Researcher: The target is a DUF1330 domain-containing protein from Gammaproteobacteria: MAAYVIFNYLQVFDEEKILDYRRQAHPTVGKYGGRVNVGPGEMLVLEGPASCFMIIAEFADVASARAWYESPEYQAARAIREQAAEVQVSIVPVRDR
The starting nanobody, numbered sequentially along its chain, is: QVQLQESGGGLVQPGGSLRLSCIASGRTDDIYTMGWFRQVPGKERTFVSGINLERDKTYYVNSVKGRFTISRDRAKNTVYLQMNSLKPEDTAVYYCAARLVYDRDLYWGQGTQVTVSS

Predicted structure:
């Protein structure tokens, strides 16, 4: 069962730091079998609080997504964004068709 | 919408302190975050410090950590930036910014000059 990791960027404070974070984080996704399906871009918020953009990565399952998120490689990259943005990160399992 | 008025800028020697204030008016109940950016001539505004008003969570650029402190007075709709151990590199126009819950654009004050020199 596939899983999405969803990054909802609620507020970006330091754009240069976020660019640096993405350069460091992107290669770690592929190492754990993931793929970025939705990158940064315009997002239309139809209802509810505003948000800047979302990034969505797909992994083979929840276990793979968790292993990637908890990996030393990703956690080192994540530290770069900690003071640069407010981000909600969640794993959502996807039902088979 | 929301209006922001900064104050507290000035001239100070290296190692000195200043306290900036930003008073918000208008739709202040809808403010999600407030913060400070700074701009030197010829360059874009850059982030200095921010605060999430619901959680009181604070954010700082690395170059000011330990020297600057952001805080707020909820009753006065005011955010402060206490700037200690000022360096010449901190010289800039400091802008207050606010983001509302339902609007991703930032609202800006008019700026206050901070000059750090001998």
């Amino acid at each position: 069962m596939a899983a999405y990791v969803i990054f909802n960027y609620l507020q970006v404070f330091d754009e240069e730091k976020i660019l640096d974070y993405r350069r460091q984080a992107h290669p770690t996704v592929g190492k754990y079998g993931g793929r970025v399906n939705v990158g940064p871009g315009e997002m239309l918020v139809l209802e509810g609080p505003a948000s800047c953009f979302m990034i969505i990565a797909e992994f083979a399952d929840v276990a793979s997504a968790r292993a990637w998120y908890e990996s030393p490689e990703y956690q080192a990259a994540r530290a770069i964004r900690e003071q640069a943005a407010e981000v909600q990160v969640s794993i959502v399992p996807v039902r088979d068709r | 919408q929301v209006q922001l008025q900064e104050s507290g800028g000035g001239l100070v020697q290296p190692g000195g302190s200043l306290r900036l204030s930003c008073i918000a008016s208008g739709r202040t109940d809808d403010i999600y975050t407030m913060g400070w950016f700074r701009q030197v001539p010829g360059k874009e505004r850059t982030f200095v410090s921010g605060i999430n008003l619901e959680r009181d969570k604070t954010y700082y650029v690395n170059s000011v950590k330990g020297r600057f402190t952001i805080s707020r007075d909820r009753a006065k709709n005011t955010v402060y930036l206490q700037m200690n151990s000022l360096k010449p590199e901190d010289t800039a126009v400091y802008y207050c910014a606010a983001r509302l819950v339902y609007d991703r654009d930032l609202y800006w004050g008019q700026g206050t000059q901070v000059t750090v020199s001998s």

Modeller: All structures here are predicted, and each verdict on binding is computed from their interfaces rather than measured.

Researcher: What does D30S/V101R do to the nanobody?

Modeller: Predicted binding is essentially unchanged, so the starting design stays. Position 30 in CDR1 makes no lasting contact either way. In CDR3, arginine rests against the target's P49 and keeps the backbone hydrogen bond to A50, just as valine does; that bond needs no particular side chain. The binder's R104 loses its hydrogen bond to the target's M43 backbone at no evident cost.

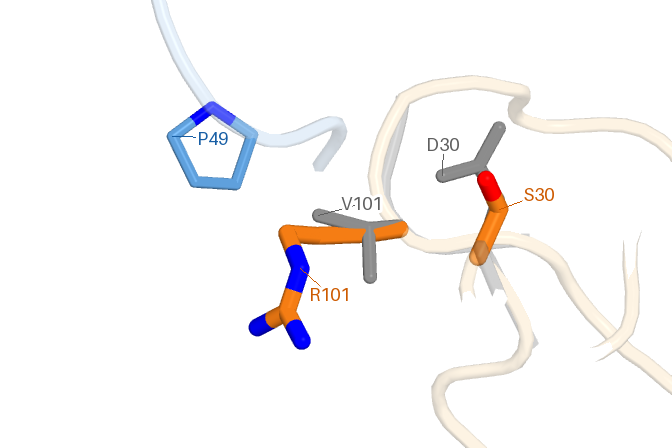
The V101R/D30S replacements near target P49, with old side chains in gray, new ones in orange and target residues in blue. Dashes in these pictures mark polar contacts in a single prediction; only those that persist from model to model count as bonds in the text.

Researcher: How about N52V/L106W, in CDR2 and CDR3?

Modeller: It ranks far better and becomes the best design so far. Leucine 106 only grazes the target's Q11, whereas tryptophan lies against F13, an aromatic loop residue. Valine 52 gives up asparagine's hydrogen bond to target E86, while the binder's Y59 gains packing there. Covering F13 with a broad ring is a plausible source of the gain, but neither replacement is tested alone.

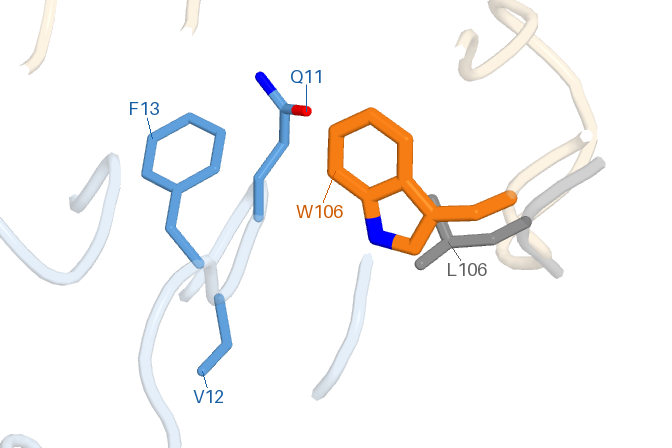
The L106W replacement with target Q11, V12 and F13.

Researcher: On that design, what happens with R104K in CDR3?

Modeller: Computed binding holds steady, and arginine stays. It donates hydrogen bonds to the backbone of target M43 and S51, while lysine merely brushes A50 and S51. Those bonds therefore seem dispensable, at least when a long, positive side chain remains.

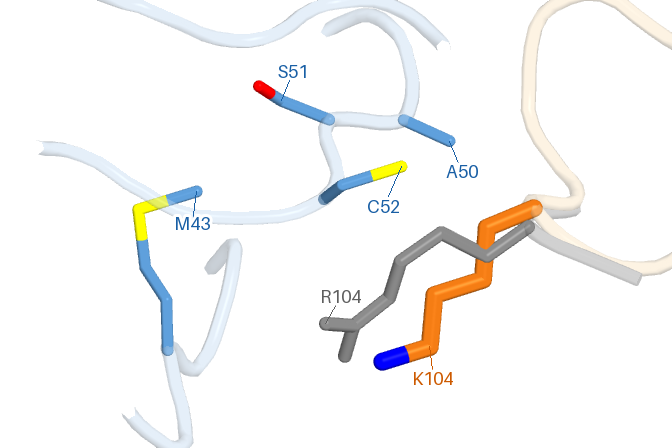
The R104K replacement with target M43, A50, S51 and C52.

Researcher: And T58H in CDR2?

Modeller: It ranks level with the best design so far and is not kept. Both side chains only skim Q83 on the target's helix. The binder's V52 picks up packing with target F13, and R104 with target C52, without a net benefit.

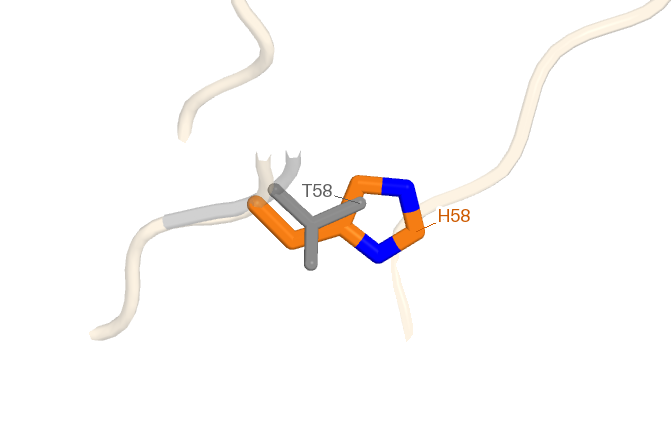
The T58H replacement, with no target residue near enough to be drawn.

Researcher: What comes of V101D/R104Y, both in CDR3?

Modeller: Predicted binding is much weaker, so the pair is dropped. Aspartate 101 loses valine's packing on target P49 and the backbone bond to A50, and the neighbouring Y102 comes away from G48 and P49. Tyrosine 104 trades arginine's hydrogen bonds for contact with target C52. A short, negative side chain may be costly to shield from water against this loop, though the tyrosine could share the blame.

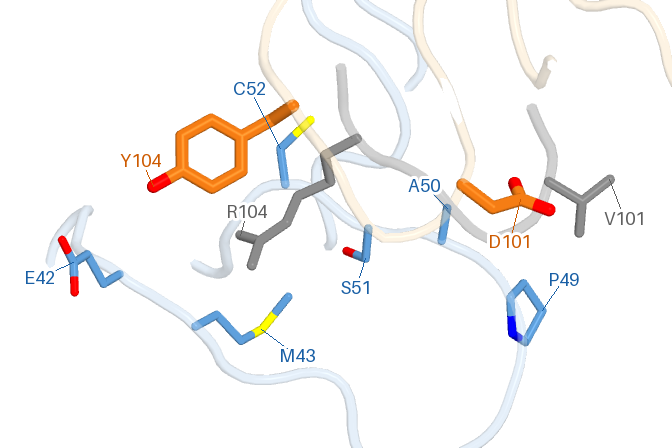
The V101D/R104Y replacements with target E42, M43 and P49 through C52.

Researcher: What about D103E in the same loop?

Modeller: This is expected to enhance affinity, and E103 is carried forward. Glutamate keeps the negative charge and adds a methylene group, yet like aspartate it hardly reaches the target's A50. The contacts do not explain the gain.

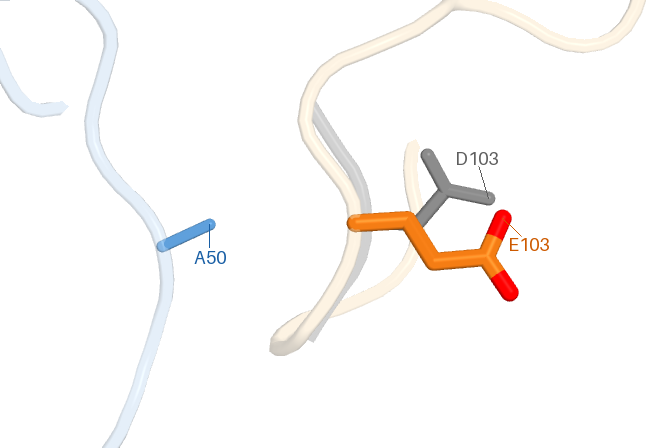
The D103E replacement beside target A50.

Researcher: How does Y32G/R99A fare, in CDR1 and CDR3?

Modeller: It scores far below the best design so far and is discarded. Glycine 32 cannot make tyrosine's hydrogen bond to target E86. Arginine 99 lies along target Q11 and hydrogen bonds to it and to the L10 backbone, whereas alanine scarcely meets Q11. The binder's R104 also loses its bonds to M43 and S51. Shortening both side chains probably leaves the target's strands without enough polar partners.

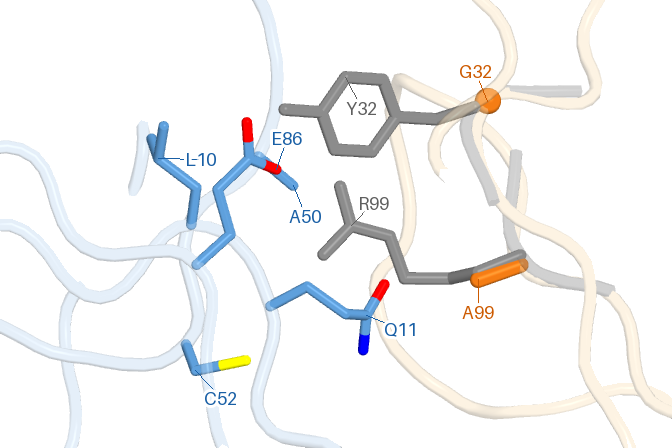
The Y32G/R99A replacements with target L10, Q11, A50, C52 and E86.

Researcher: What is the effect of G50T/T58K in CDR2?

Modeller: Computed binding goes up, making this the best design so far. Threonine 50 supplies a side chain that packs against target F13, which glycine hardly reaches, while lysine 58 remains marginal to Q83. The binder's Y32 gains packing on Q11 and E86. In exchange, its T33 leaves F13, Y59 leaves A85, and R99 loses the bond to L10. Filling space beside F13 is a reasonable explanation, though lysine's share is unknown.

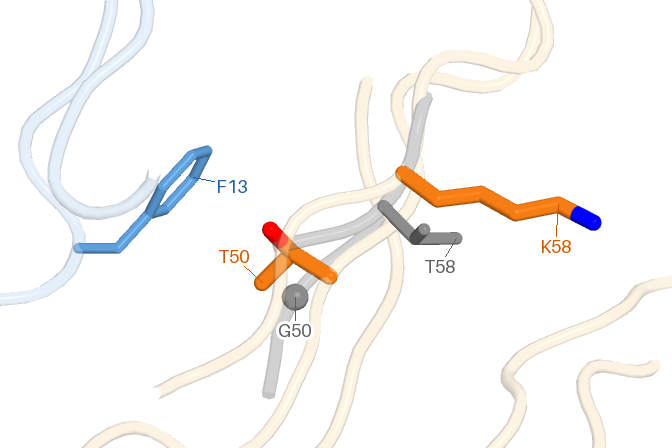
The G50T/T58K replacements with target F13.

Researcher: From there, what does T50S/Y102R give?

Modeller: It ranks worse, so T50 and Y102 remain. Serine still meets target F13. Arginine 102 replaces the ring's packing on G48 and P49 with a hydrogen bond to the G48 backbone, and the binder's R99 regains its bond to L10. Glycine and proline offer a good surface for a flat ring, which the new bonds may not make up for. Losing threonine's methyl group could also matter.

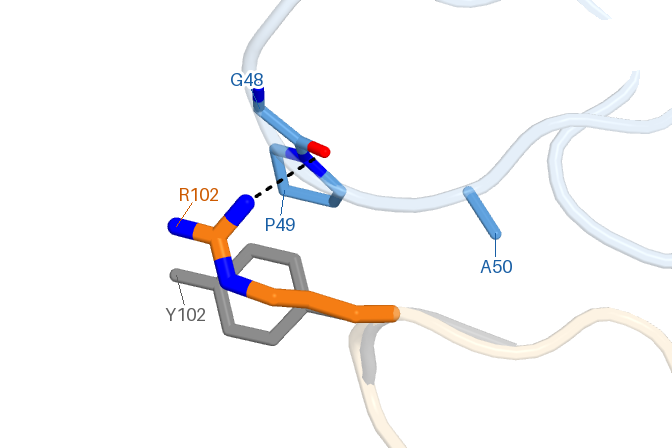
The Y102R replacement with target G48, P49 and A50.

Researcher: And Y32R/V101I?

Modeller: Predicted affinity stays about where it is, and neither replacement is adopted. Arginine 32 keeps the packing on target Q11, forms a salt bridge with E86 and hydrogen bonds to the A50 backbone. The binder's V52 gains contact with E86, but its R55 loses a salt bridge there, so one positive partner may simply displace another. Isoleucine 101 reproduces valine's contacts with P49 and A50.

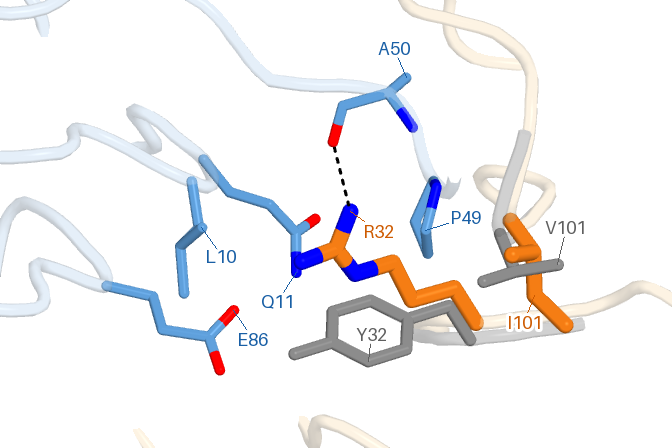
The Y32R/V101I replacements with target L10, Q11, P49, A50 and E86.

Researcher: How does V101L/R104Y compare?

Modeller: Computed binding goes down, and the pair is set aside. Leucine 101 preserves the contacts with target P49 and A50. Tyrosine 104 leans on A50 but lacks arginine's bonds to M43 and S51. Since lysine also lacks them without penalty, the missing positive charge or the ring's bulk is a likelier cause, although leucine is not ruled out.

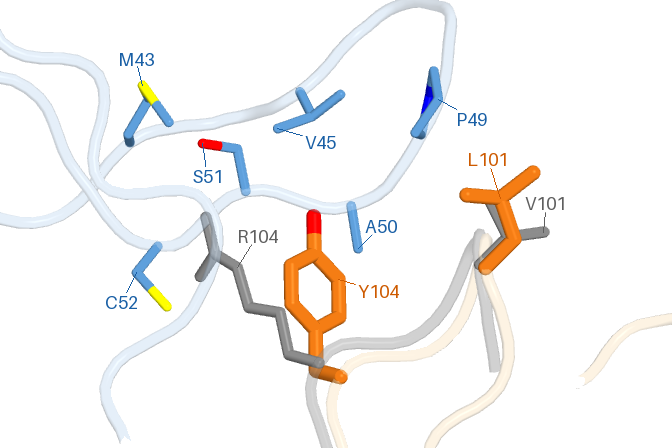
The V101L/R104Y replacements with target M43, V45 and P49 through C52.

Researcher: What happens with Y32L/T50Y?

Modeller: It ranks far worse and is not retained. The variant has no reliable predicted placement on the target, so its contacts cannot be read. Leucine could not supply Y32's hydrogen bond to target E86, and tyrosine may be too large for the space T50 fills beside F13, but both ideas are inferences.

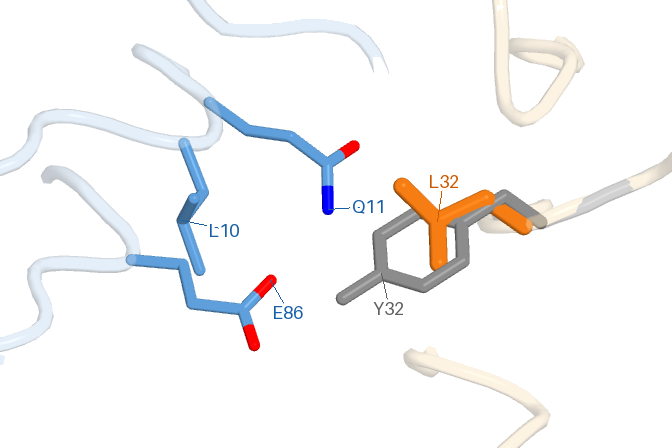
The Y32L replacement with target L10, Q11 and E86.

Researcher: What about V52N/Y102K?

Modeller: The pair is expected to reduce affinity sharply, so the best design so far stands. Restoring asparagine 52 brings back its hydrogen bond to target E86, where valine has only a glancing contact. Lysine 102, however, loses the ring's packing on G48 and P49 and barely reaches that loop. This fits a need for the ring, though valine may also suit position 52 better.

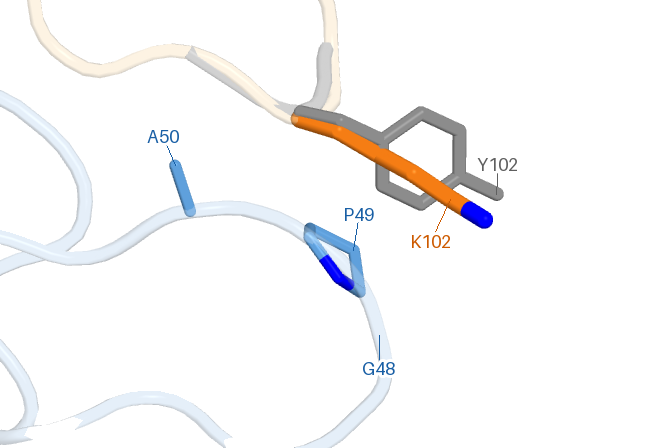
The Y102K replacement with target G48, P49 and A50.

Researcher: And Y32F/R55Y, in CDR1 and CDR2?

Modeller: Predicted binding is far weaker, and both are left out. Phenylalanine 32 still lies against target Q11, but loses its packing on E86 and has no hydroxyl to bond with it. Tyrosine 55 only brushes E86, where arginine forms a salt bridge. The likely problem is that this carboxylate loses its hydrogen bond donor and its opposite charge together.

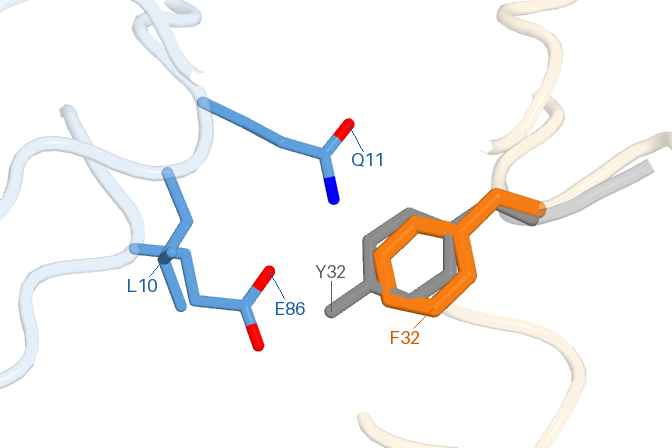
The Y32F replacement with target L10, Q11 and E86.

Researcher: What does Y102K/W106R do in CDR3?

Modeller: It scores well below the best design so far, a large drop, and is rejected. Lysine 102 again fails to cover target G48 and P49. Arginine 106 hydrogen bonds to the target's V12 backbone instead of packing on F13, and the binder's R99 switches its bond from Q11 to the L10 backbone. Flexible, charged chains appear to be poor substitutes for these rings, though their separate costs are unknown.

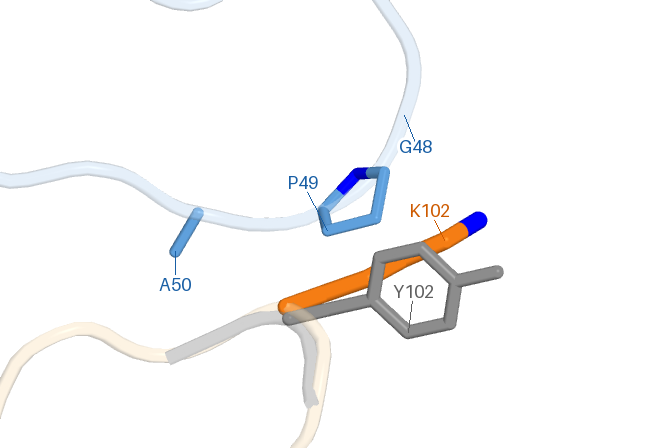
The Y102K replacement next to target G48, P49 and A50.

Researcher: How about T33E alone, in CDR1?

Modeller: Computed binding falls steeply, so threonine stays. T33 both packs against and hydrogen bonds to target Q11, while the glutamate variant yields no trustworthy docked arrangement. This single replacement shows that the position is sensitive, probably because a longer, charged side chain does not fit where a compact hydroxyl-bearing one does.

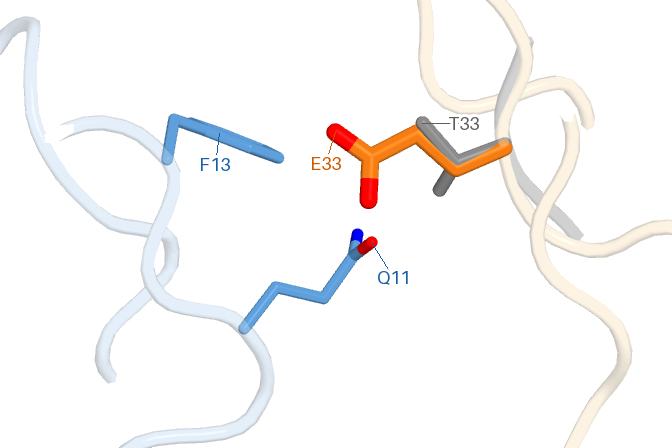
The T33E replacement with target Q11 and F13, with the variant laid onto the earlier design's pose.

Researcher: What comes of Y59R/R99L, in CDR2 and CDR3?

Modeller: It ranks much worse and is not taken up. Here too the predicted complex is too uncertain to assign contacts. In the best design so far, Y59 spans target F13, Q83 and E86, and R99 lies along Q11 and hydrogen bonds to it. Arginine lacks tyrosine's aromatic ring and leucine has no side-chain donor, so either could undermine the interface.

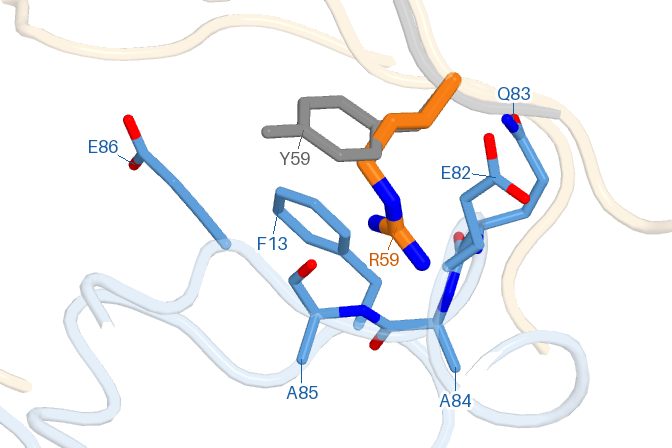
The Y59R replacement with target F13 and E82 through E86, with the variant superimposed on the earlier design's pose.

Researcher: And R55K in CDR2?

Modeller: Predicted binding is about the same, and R55 remains. Lysine keeps the salt bridge with target E86, suggesting that a positive charge within reach matters more than arginine's particular shape.

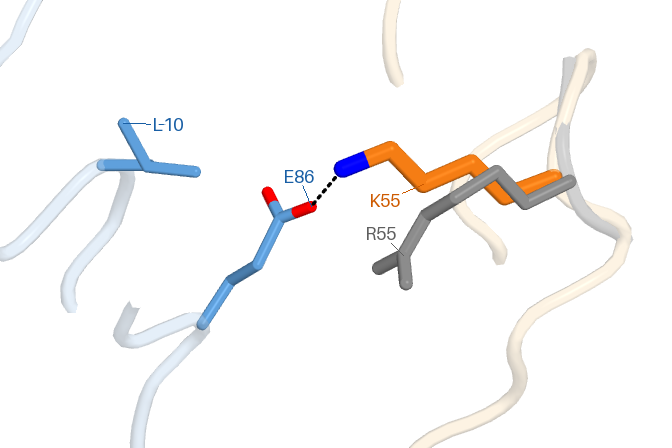
The R55K replacement with target L10 and E86.

Researcher: Which design is best overall?

Modeller: The one carrying G50T/N52V/T58K/D103E/L106W. It ranks far better than the start and has a confidently predicted interface. Its sequence is: QVQLQESGGGLVQPGGSLRLSCIASGRTDDIYTMGWFRQVPGKERTFVSTIVLERDKKYYVNSVKGRFTISRDRAKNTVYLQMNSLKPEDTAVYYCAARLVYERDWYWGQGTQVTVSS

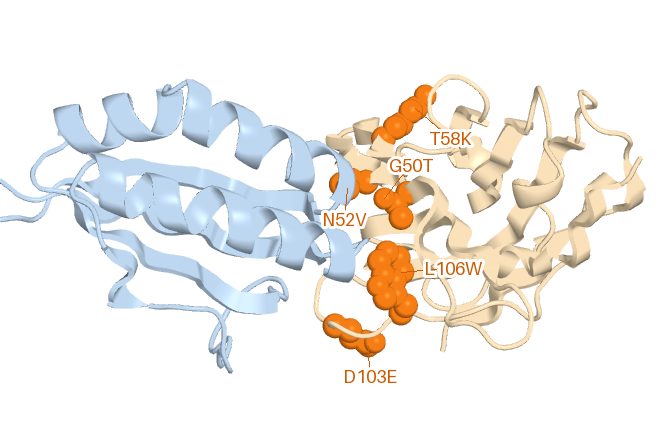
The whole final complex, with the target in pale blue, the binder in pale orange and side chains that differ from the start as orange spheres.

Researcher: What does this target want from a binder?

Modeller: The predictions favor close packing around the target's F13, supplied by the binder's W106, Y59, framework F47 and a small T50. F47 also meets target D14, and the Y60 backbone bonds to Q83, though neither binder position is varied.

On the target's strands they favor polar partners. Q11 takes a compact T33 and a long donor in R99. E86 takes a donor at binder position 32 and a positive charge nearby, with arginine or lysine serving equally at 55.

Along the target's G48 to S51 loop, they favor a ring at binder position 102, a residue at 101 that preserves the P49 packing and A50 backbone bond, and a long positive side chain at 104. V52, K58 and E103 belong to the preferred design despite having little direct contact.

The clearest thing to avoid is glutamate at 33. Paired replacements, where blame is less certain, also argue against charged chains in place of the rings at 59, 102 and 106, aspartate at 101, tyrosine at 50 or 104, and stripping Q11 or E86 of their polar partners.